# A helical minibinder against a VapC family toxin

The surface covered by the binder lay on a VapC family toxin from a type II toxin-antitoxin system of Gammaproteobacteria. Its helices and loops offered a mixture of nonpolar patches, acidic and amide side chains, and exposed backbone. The binder, 63 residues long, met it with two helices.

Target sequence: MRSIILDTCAFLWWIDDSAELGEASKALIADPNNNIYVSAATAWEISIKTNLKKLTAPSNIPLVIQNQGFIEIPILGKHGEQAGQLPMHHKDPFDRVIISQAMESGYEVMTSDTKFSLYKTITVLDSRK

Starting binder sequence: SEELAKLAIEAGILRQIILQILMSKWKKENPGASDGEIREVYIEVRTKLKAIFRIIIEALAEQ

Backbone model:
């Protein structure tokens, strides 16, 4: 049993059934014995980008998460504080929240963003594989 | 064509809305289902909807 946080891009690739999501990654997400997590930061990022017309995505992302059998991770004050304190390898505030949630939980992070690997205290899975 | 491309985008949005409705109903009927069981059903429903929408889009493209 593995516990895996999807970053926003991996989440979107999964719900769109994108070929860009690697076969090993698809197998991990599809495995009913694994727990799949999505941050509230992902819902926030998608909502902002959809409102700015930079992204097309379904409405009601929290319901989409629930209906896929994924588990939402709330953003707690400790996540916000830790995200502010991270080394500046990654500057995107949504990804910094996801990194802080991974550090706090010990869960693996599935992403295609190579900047995540610069944080040595988290385990990164390549979403392209 | 530009109209067909717009239709494909709108069809994708509609497909996701239908997925949300179907999964919400299934979960209400199966309140004891685990997250893994929900995921298995979601994959099955998504696969069927994708096949249906592909047929519709291909038929429209032949117009």

All structures and effects on binding described here were computed predictions, not laboratory measurements. Each variant was made from and compared with the baseline, the best design up to that point. Target residues are labelled as such, and all others belong to the binder.

## Contacts along the two helices

R46K altered a helix 2 arginine that hydrogen-bonded to the backbone of target W14 and formed a salt bridge with target D17. The predicted effect on binding was a large reduction, and the binder could not be placed reliably. Since lysine kept the charge, the shape or hydrogen bonding of arginine probably mattered.

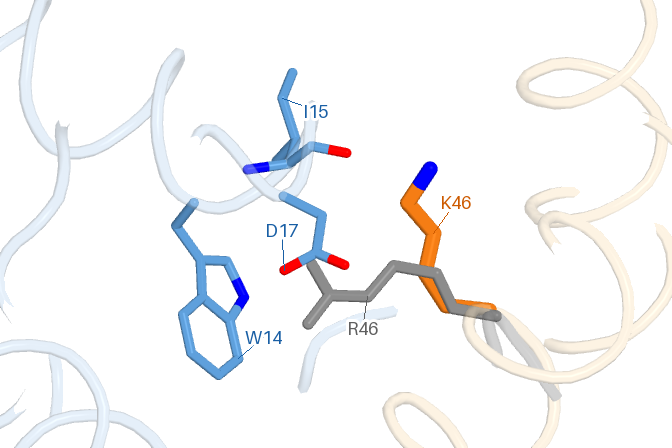
R46K laid onto the baseline pose near target W14, I15 and D17, with the old side chain gray, the new one orange and target residues blue. Here and below, any dashes link polar atoms that lie close in one sampled model; the text goes by what most predictions agree on, which may be fewer bonds.

K27H/I38Y/K50N changed three contacts: K27 hydrogen-bonded to target Q66 and N67, I38 rested against target Q68 and G69, and K50 paired with target D17. Calculations indicated that the combination strongly disfavored complex formation. No dependable pose emerged, and no single substitution could be blamed.

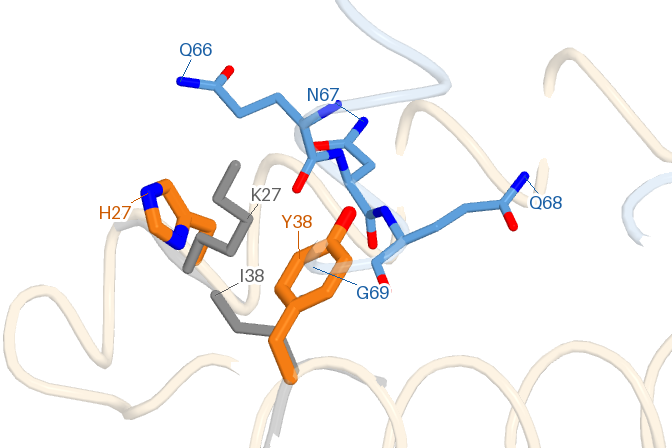
K27H and I38Y laid onto the baseline pose beside target Q66 to G69.

In R15Y/K27R/R39K, the old R15 had only grazed target D16, K27 had bonded to target Q66 and N67, and R39 had hydrogen-bonded to the backbone of target I29, D31, N34 and G69. The modelled complex appeared far less stable than the baseline. Its geometry was too uncertain to separate the three effects.

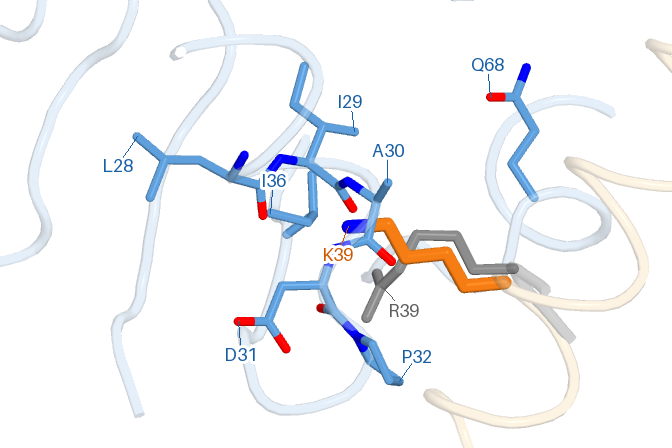
R39K overlaid on the baseline pose near target L28 to P32.

I38L exchanged the isoleucine lying against target Q68 and G69 for its isomer. The computed effect on binding was a large reduction, with no convincing placement. Moving a branch by one carbon may have spoiled a close steric fit.

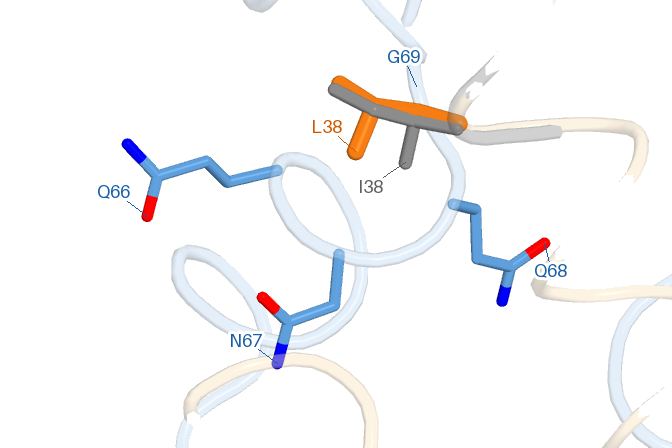
I38L overlaid on the baseline pose beside target Q68 and G69.

R39L put a nonpolar side chain where arginine had bonded to the target backbone. Calculations indicated that it greatly disfavored association, leaving the pose unresolved. Leucine's side chain cannot donate hydrogen bonds, so the target's carbonyl oxygens presumably lost their partner.

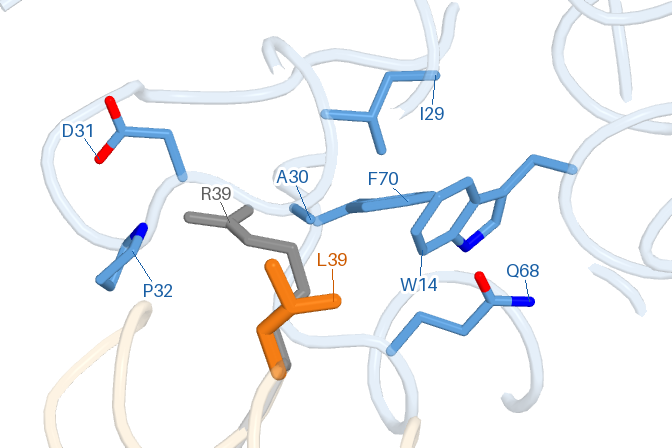
R39L set on the baseline pose near target I29, D31 and F70.

## The rim and the middle of the interface

E40R reversed the charge of a residue lying against target P32. Carrying it, the modelled complex appeared more stable, and this variant became the baseline. R40 itself made no persistent contact. Among other shifts, Q20 gained a hydrogen bond to target N67 while K27 lost one. The contacts did not clearly explain the gain, although removing a negative charge near target D31 may have helped.

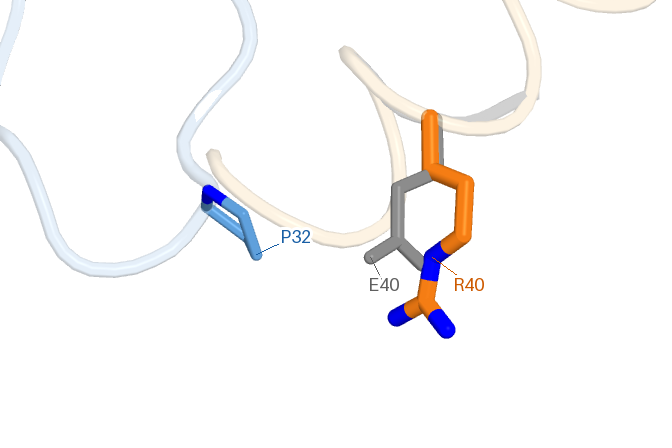
E40R beside target P32.

A5R changed a helix 1 alanine that had no regular contact with the target. Its predicted effect on binding was about neutral, and it was not kept. The arginine also stayed clear of the target, which probably explained the indifference.

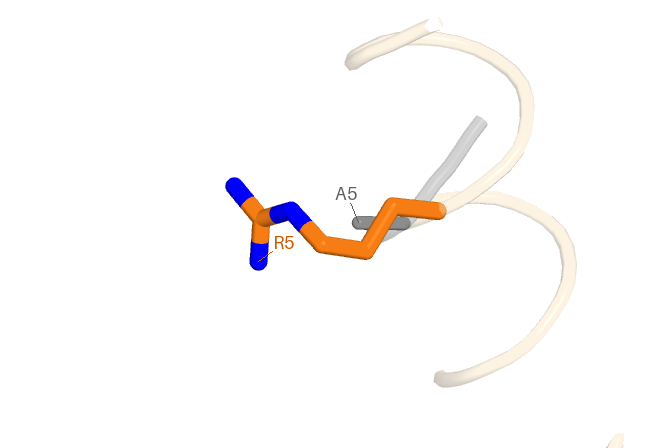
A5R, with no target residue near enough to draw.

M23R replaced a methionine that leaned on target N67. Calculations indicated that it strongly disfavored complex formation, and they gave no reliable pose. A bulky, charged group was probably hard to accommodate at this packing site.

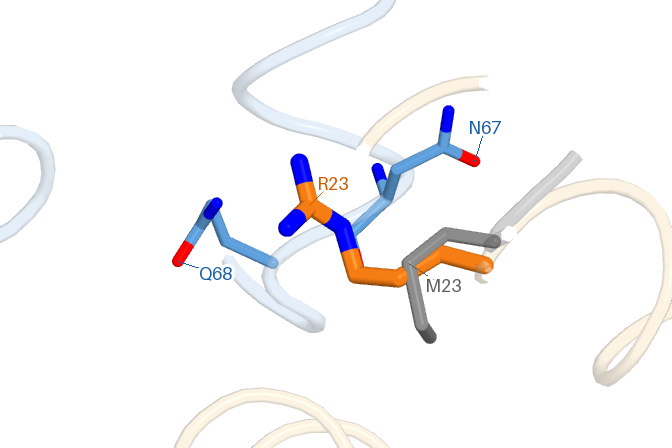
M23R beside target N67 and Q68.

R39E put an acid in place of the arginine that bonded to the target backbone and touched target I29, A30 and I36. The modelled complex appeared far less stable, with no settled arrangement. A carboxylate would be expected to repel the carbonyl oxygens that arginine had engaged.

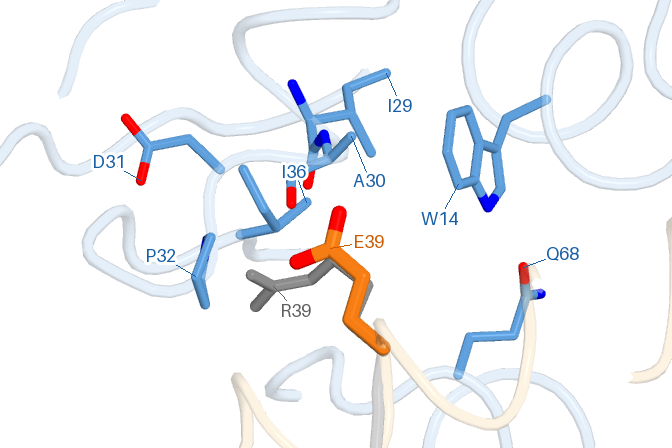
R39E laid onto the baseline pose near target I29 to P32 and I36.

I38E introduced a charge where isoleucine covered target Q68 and G69. The predicted effect on binding was a steep reduction, and the binder's position became uncertain. Loss of the close fit and the cost of shielding an acid from water were both plausible causes.

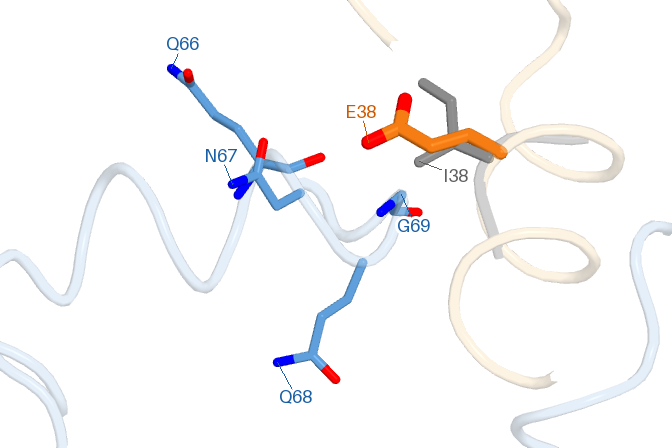
I38E laid onto the baseline pose beside target Q66 to G69.

## The amide patch and the backbone site

K27R altered a lysine that now hydrogen-bonded to the backbone of target Q66 and touched target N67. Calculations indicated that it favored complex formation, and it joined E40R in the baseline. R27 lay against both residues and hydrogen-bonded to target N67, while Y42 gained contact with target I15. Arginine's longer reach and flat guanidinium group probably suited this pair of amides.

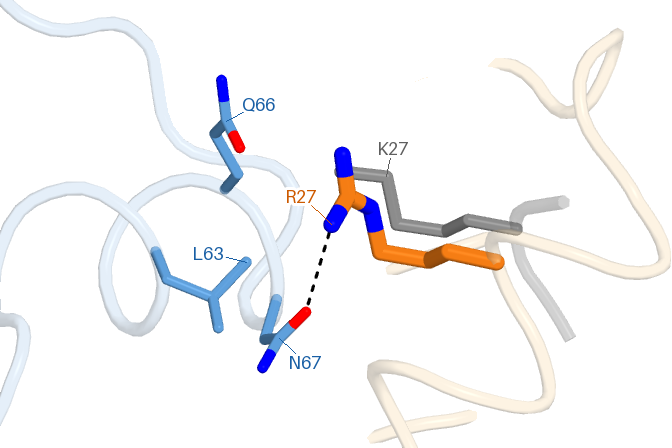
K27R with target L63, Q66 and N67.

R39K, this time alone, replaced the arginine bonded to the backbone of target I29, D31, N34 and G69. The modelled complex appeared far less stable than the baseline. Lysine kept the bonds to target I29, D31 and N34 but merely touched target G69, and Q20 and Y42 also lost hydrogen bonds. A single ammonium group apparently could not bridge the two stretches of backbone as guanidinium had.

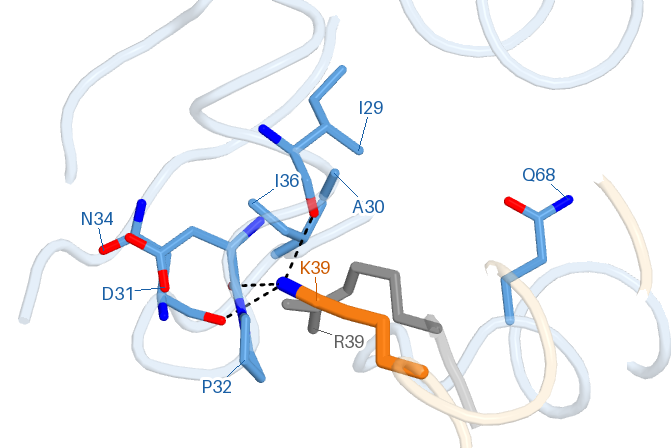
R39K among target I29, D31, N34 and I36.

G36A/R39K/T47A combined the same exchange at the backbone site with changes to G36, which brushed target P32, and T47, which had no lasting contact. The computed effect on binding was a large reduction. Neither alanine added a contact, and K39 again lacked the bond to target G69. Given the preceding variant, R39K was probably enough to explain the loss.

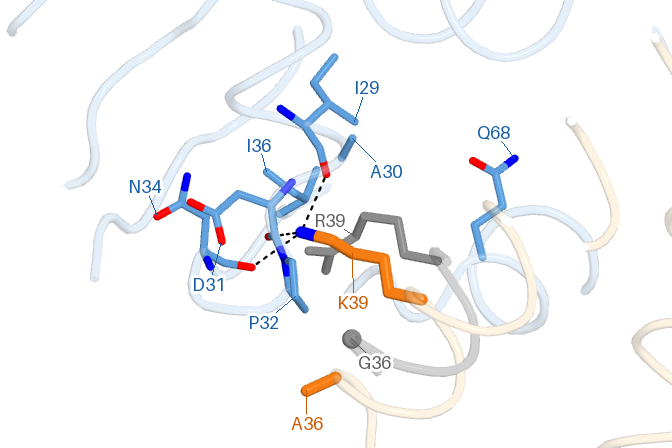
R39K and G36A near target I29 to P32 and N34.

D35G/I43A/R46Q shortened three helix 2 side chains: D35 had touched target G69, I43 had covered target W14 and A30, and R46 had engaged target W14 and D17. Calculations indicated that the set disfavored association. G35 only skimmed the surface and A43 lost contact. Q46 gave up the salt bridge but hydrogen-bonded to the backbone of target I15. That bond may have made the decline milder than with R46K, although the baselines differed and the substitutions were not tested separately.

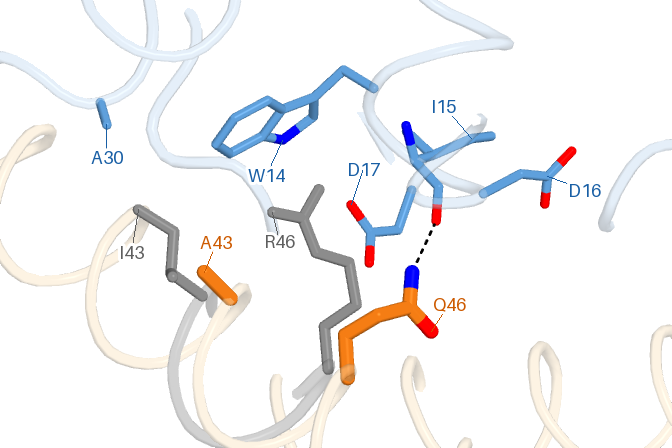
R46Q and I43A with target W14 to D17 and A30.

G36H/I38K/R39Y changed the glycine near target P32, the isoleucine against target Q68 and G69, and the arginine at the backbone site. The modelled complex appeared far less stable, and no trustworthy pose was found. Positions 38 and 39 had each been sensitive alone, so either might have been responsible.

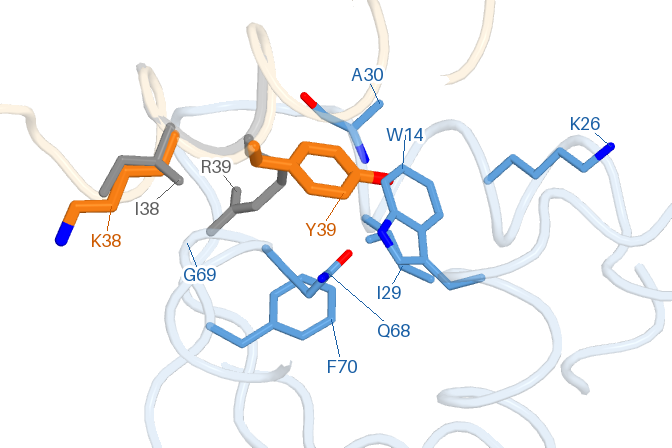
R39Y and I38K overlaid on the baseline pose near target I29, A30 and Q68 to F70.

## The face under helix 1 and its neighbors

In G12K/Q16F/D35P, the old G12 had made no steady contact, Q16 had bonded to the backbone of target I15 and touched target P58, and D35 had rested on target G69. The predicted effect on binding was an improvement, and all three substitutions entered the baseline. K12 formed a salt bridge and a backbone hydrogen bond with target D16. F16 settled against target I15, P58 and V64, and P35 met target I71. The new charge pair and nonpolar packing probably outweighed the contacts lost, including the hydrogen bond from Q16, but the credit could not be divided.

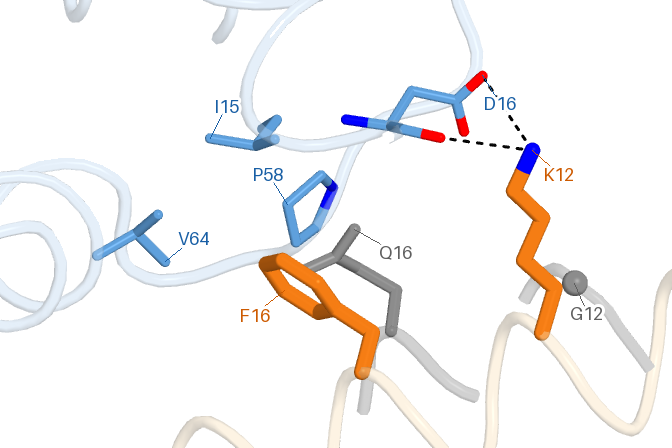
Q16F and G12K with target I15, D16, P58 and V64.

R27H replaced the arginine that by then hydrogen-bonded to both target Q66 and N67. Calculations indicated that it disfavored complex formation. Histidine retained only packing against target Q66, and was probably too short to bond with the amides.

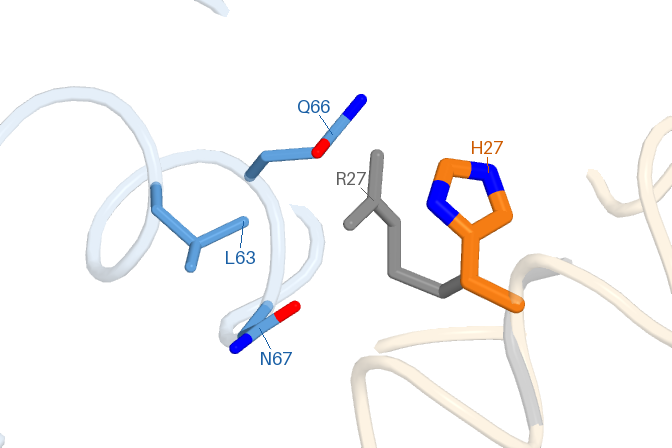
R27H with target L63, Q66 and N67.

R39Y placed an aromatic ring where arginine bonded to the target backbone and touched target I29, I36 and F70. The modelled complex appeared far less stable than the baseline. Tyrosine bonded to the backbone of target I29 and A30, but the bonds to target D31, N34 and G69 disappeared. Ring packing and one hydroxyl seemed a poor replacement for that network.

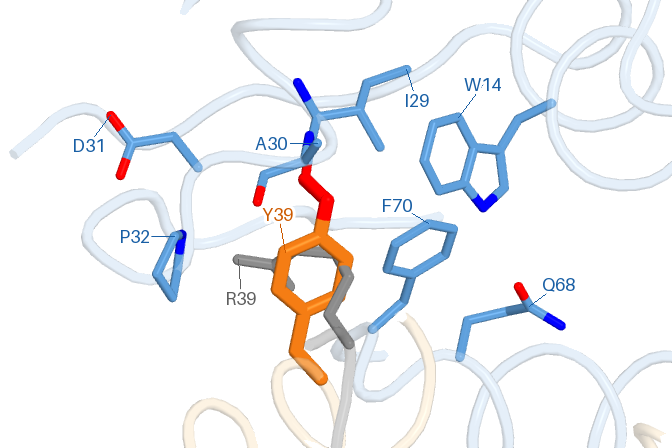
R39Y near target I29, A30, P32 and F70.

Q20D changed a glutamine that hydrogen-bonded to target N67 through both its backbone and its side chain. The computed effect on binding was a reduction. D20 kept only the backbone bond, while K12 loosened its hold on target D16 and F16 left target V64. The shorter, charged side chain was probably a poorer partner for the target amide.

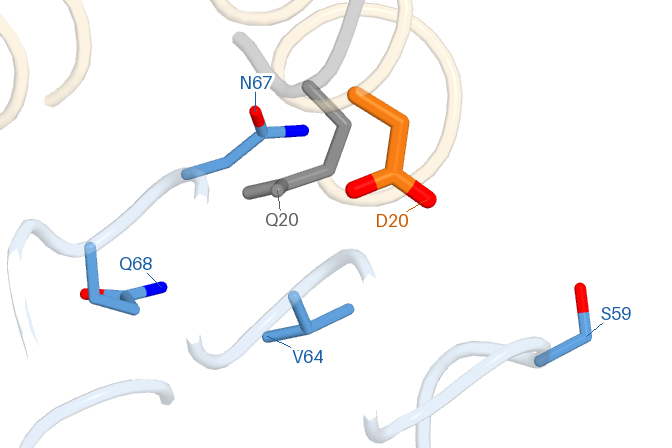
Q20D with target S59, V64, N67 and Q68.

## The interface as a whole

The best design carried G12K/Q16F/K27R/D35P/E40R. It was predicted to bind far better than the starting design, and its interface was modelled with confidence.

Final binder sequence: SEELAKLAIEAKILRFIILQILMSKWRKENPGASPGEIRRVYIEVRTKLKAIFRIIIEALAEQ

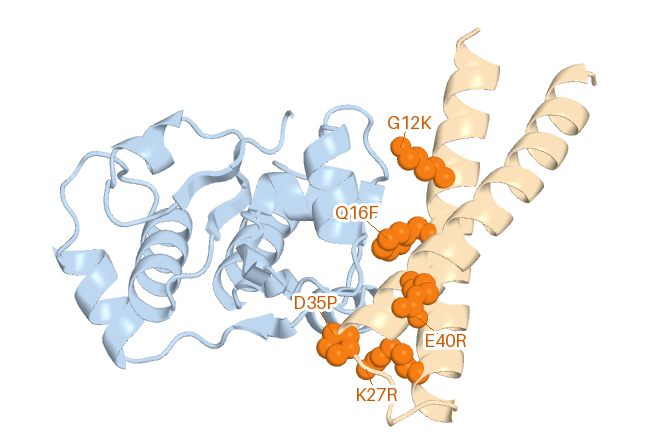
The whole final complex, with the target pale blue, the binder pale orange and side chains that differ from the start shown as orange spheres.

The predictions most consistently favored arginine at binder position 39, bridging the backbone of target I29, D31, N34 and G69. They also preferred arginine to lysine at 46, beside target W14 and D17, and at 27, beside target Q66 and N67. Around target N67 to G69, they favored glutamine at 20 for hydrogen bonding, with methionine at 23 and isoleucine at 38 for packing. K12, F16 and P35 were favored as a group, supplying a cation for target D16 and nonpolar cover for target I15, P58, V64 and I71. At the rim, arginine was preferred to glutamate at 40.

The changes to avoid, by the same predictions, were lysine, leucine, glutamate or tyrosine at 39, leucine or glutamate at 38, lysine at 46, arginine at 23, histidine at 27 and aspartate at 20. On this surface, matching a residue's charge or size appeared insufficient unless its shape and hydrogen bonding also fitted.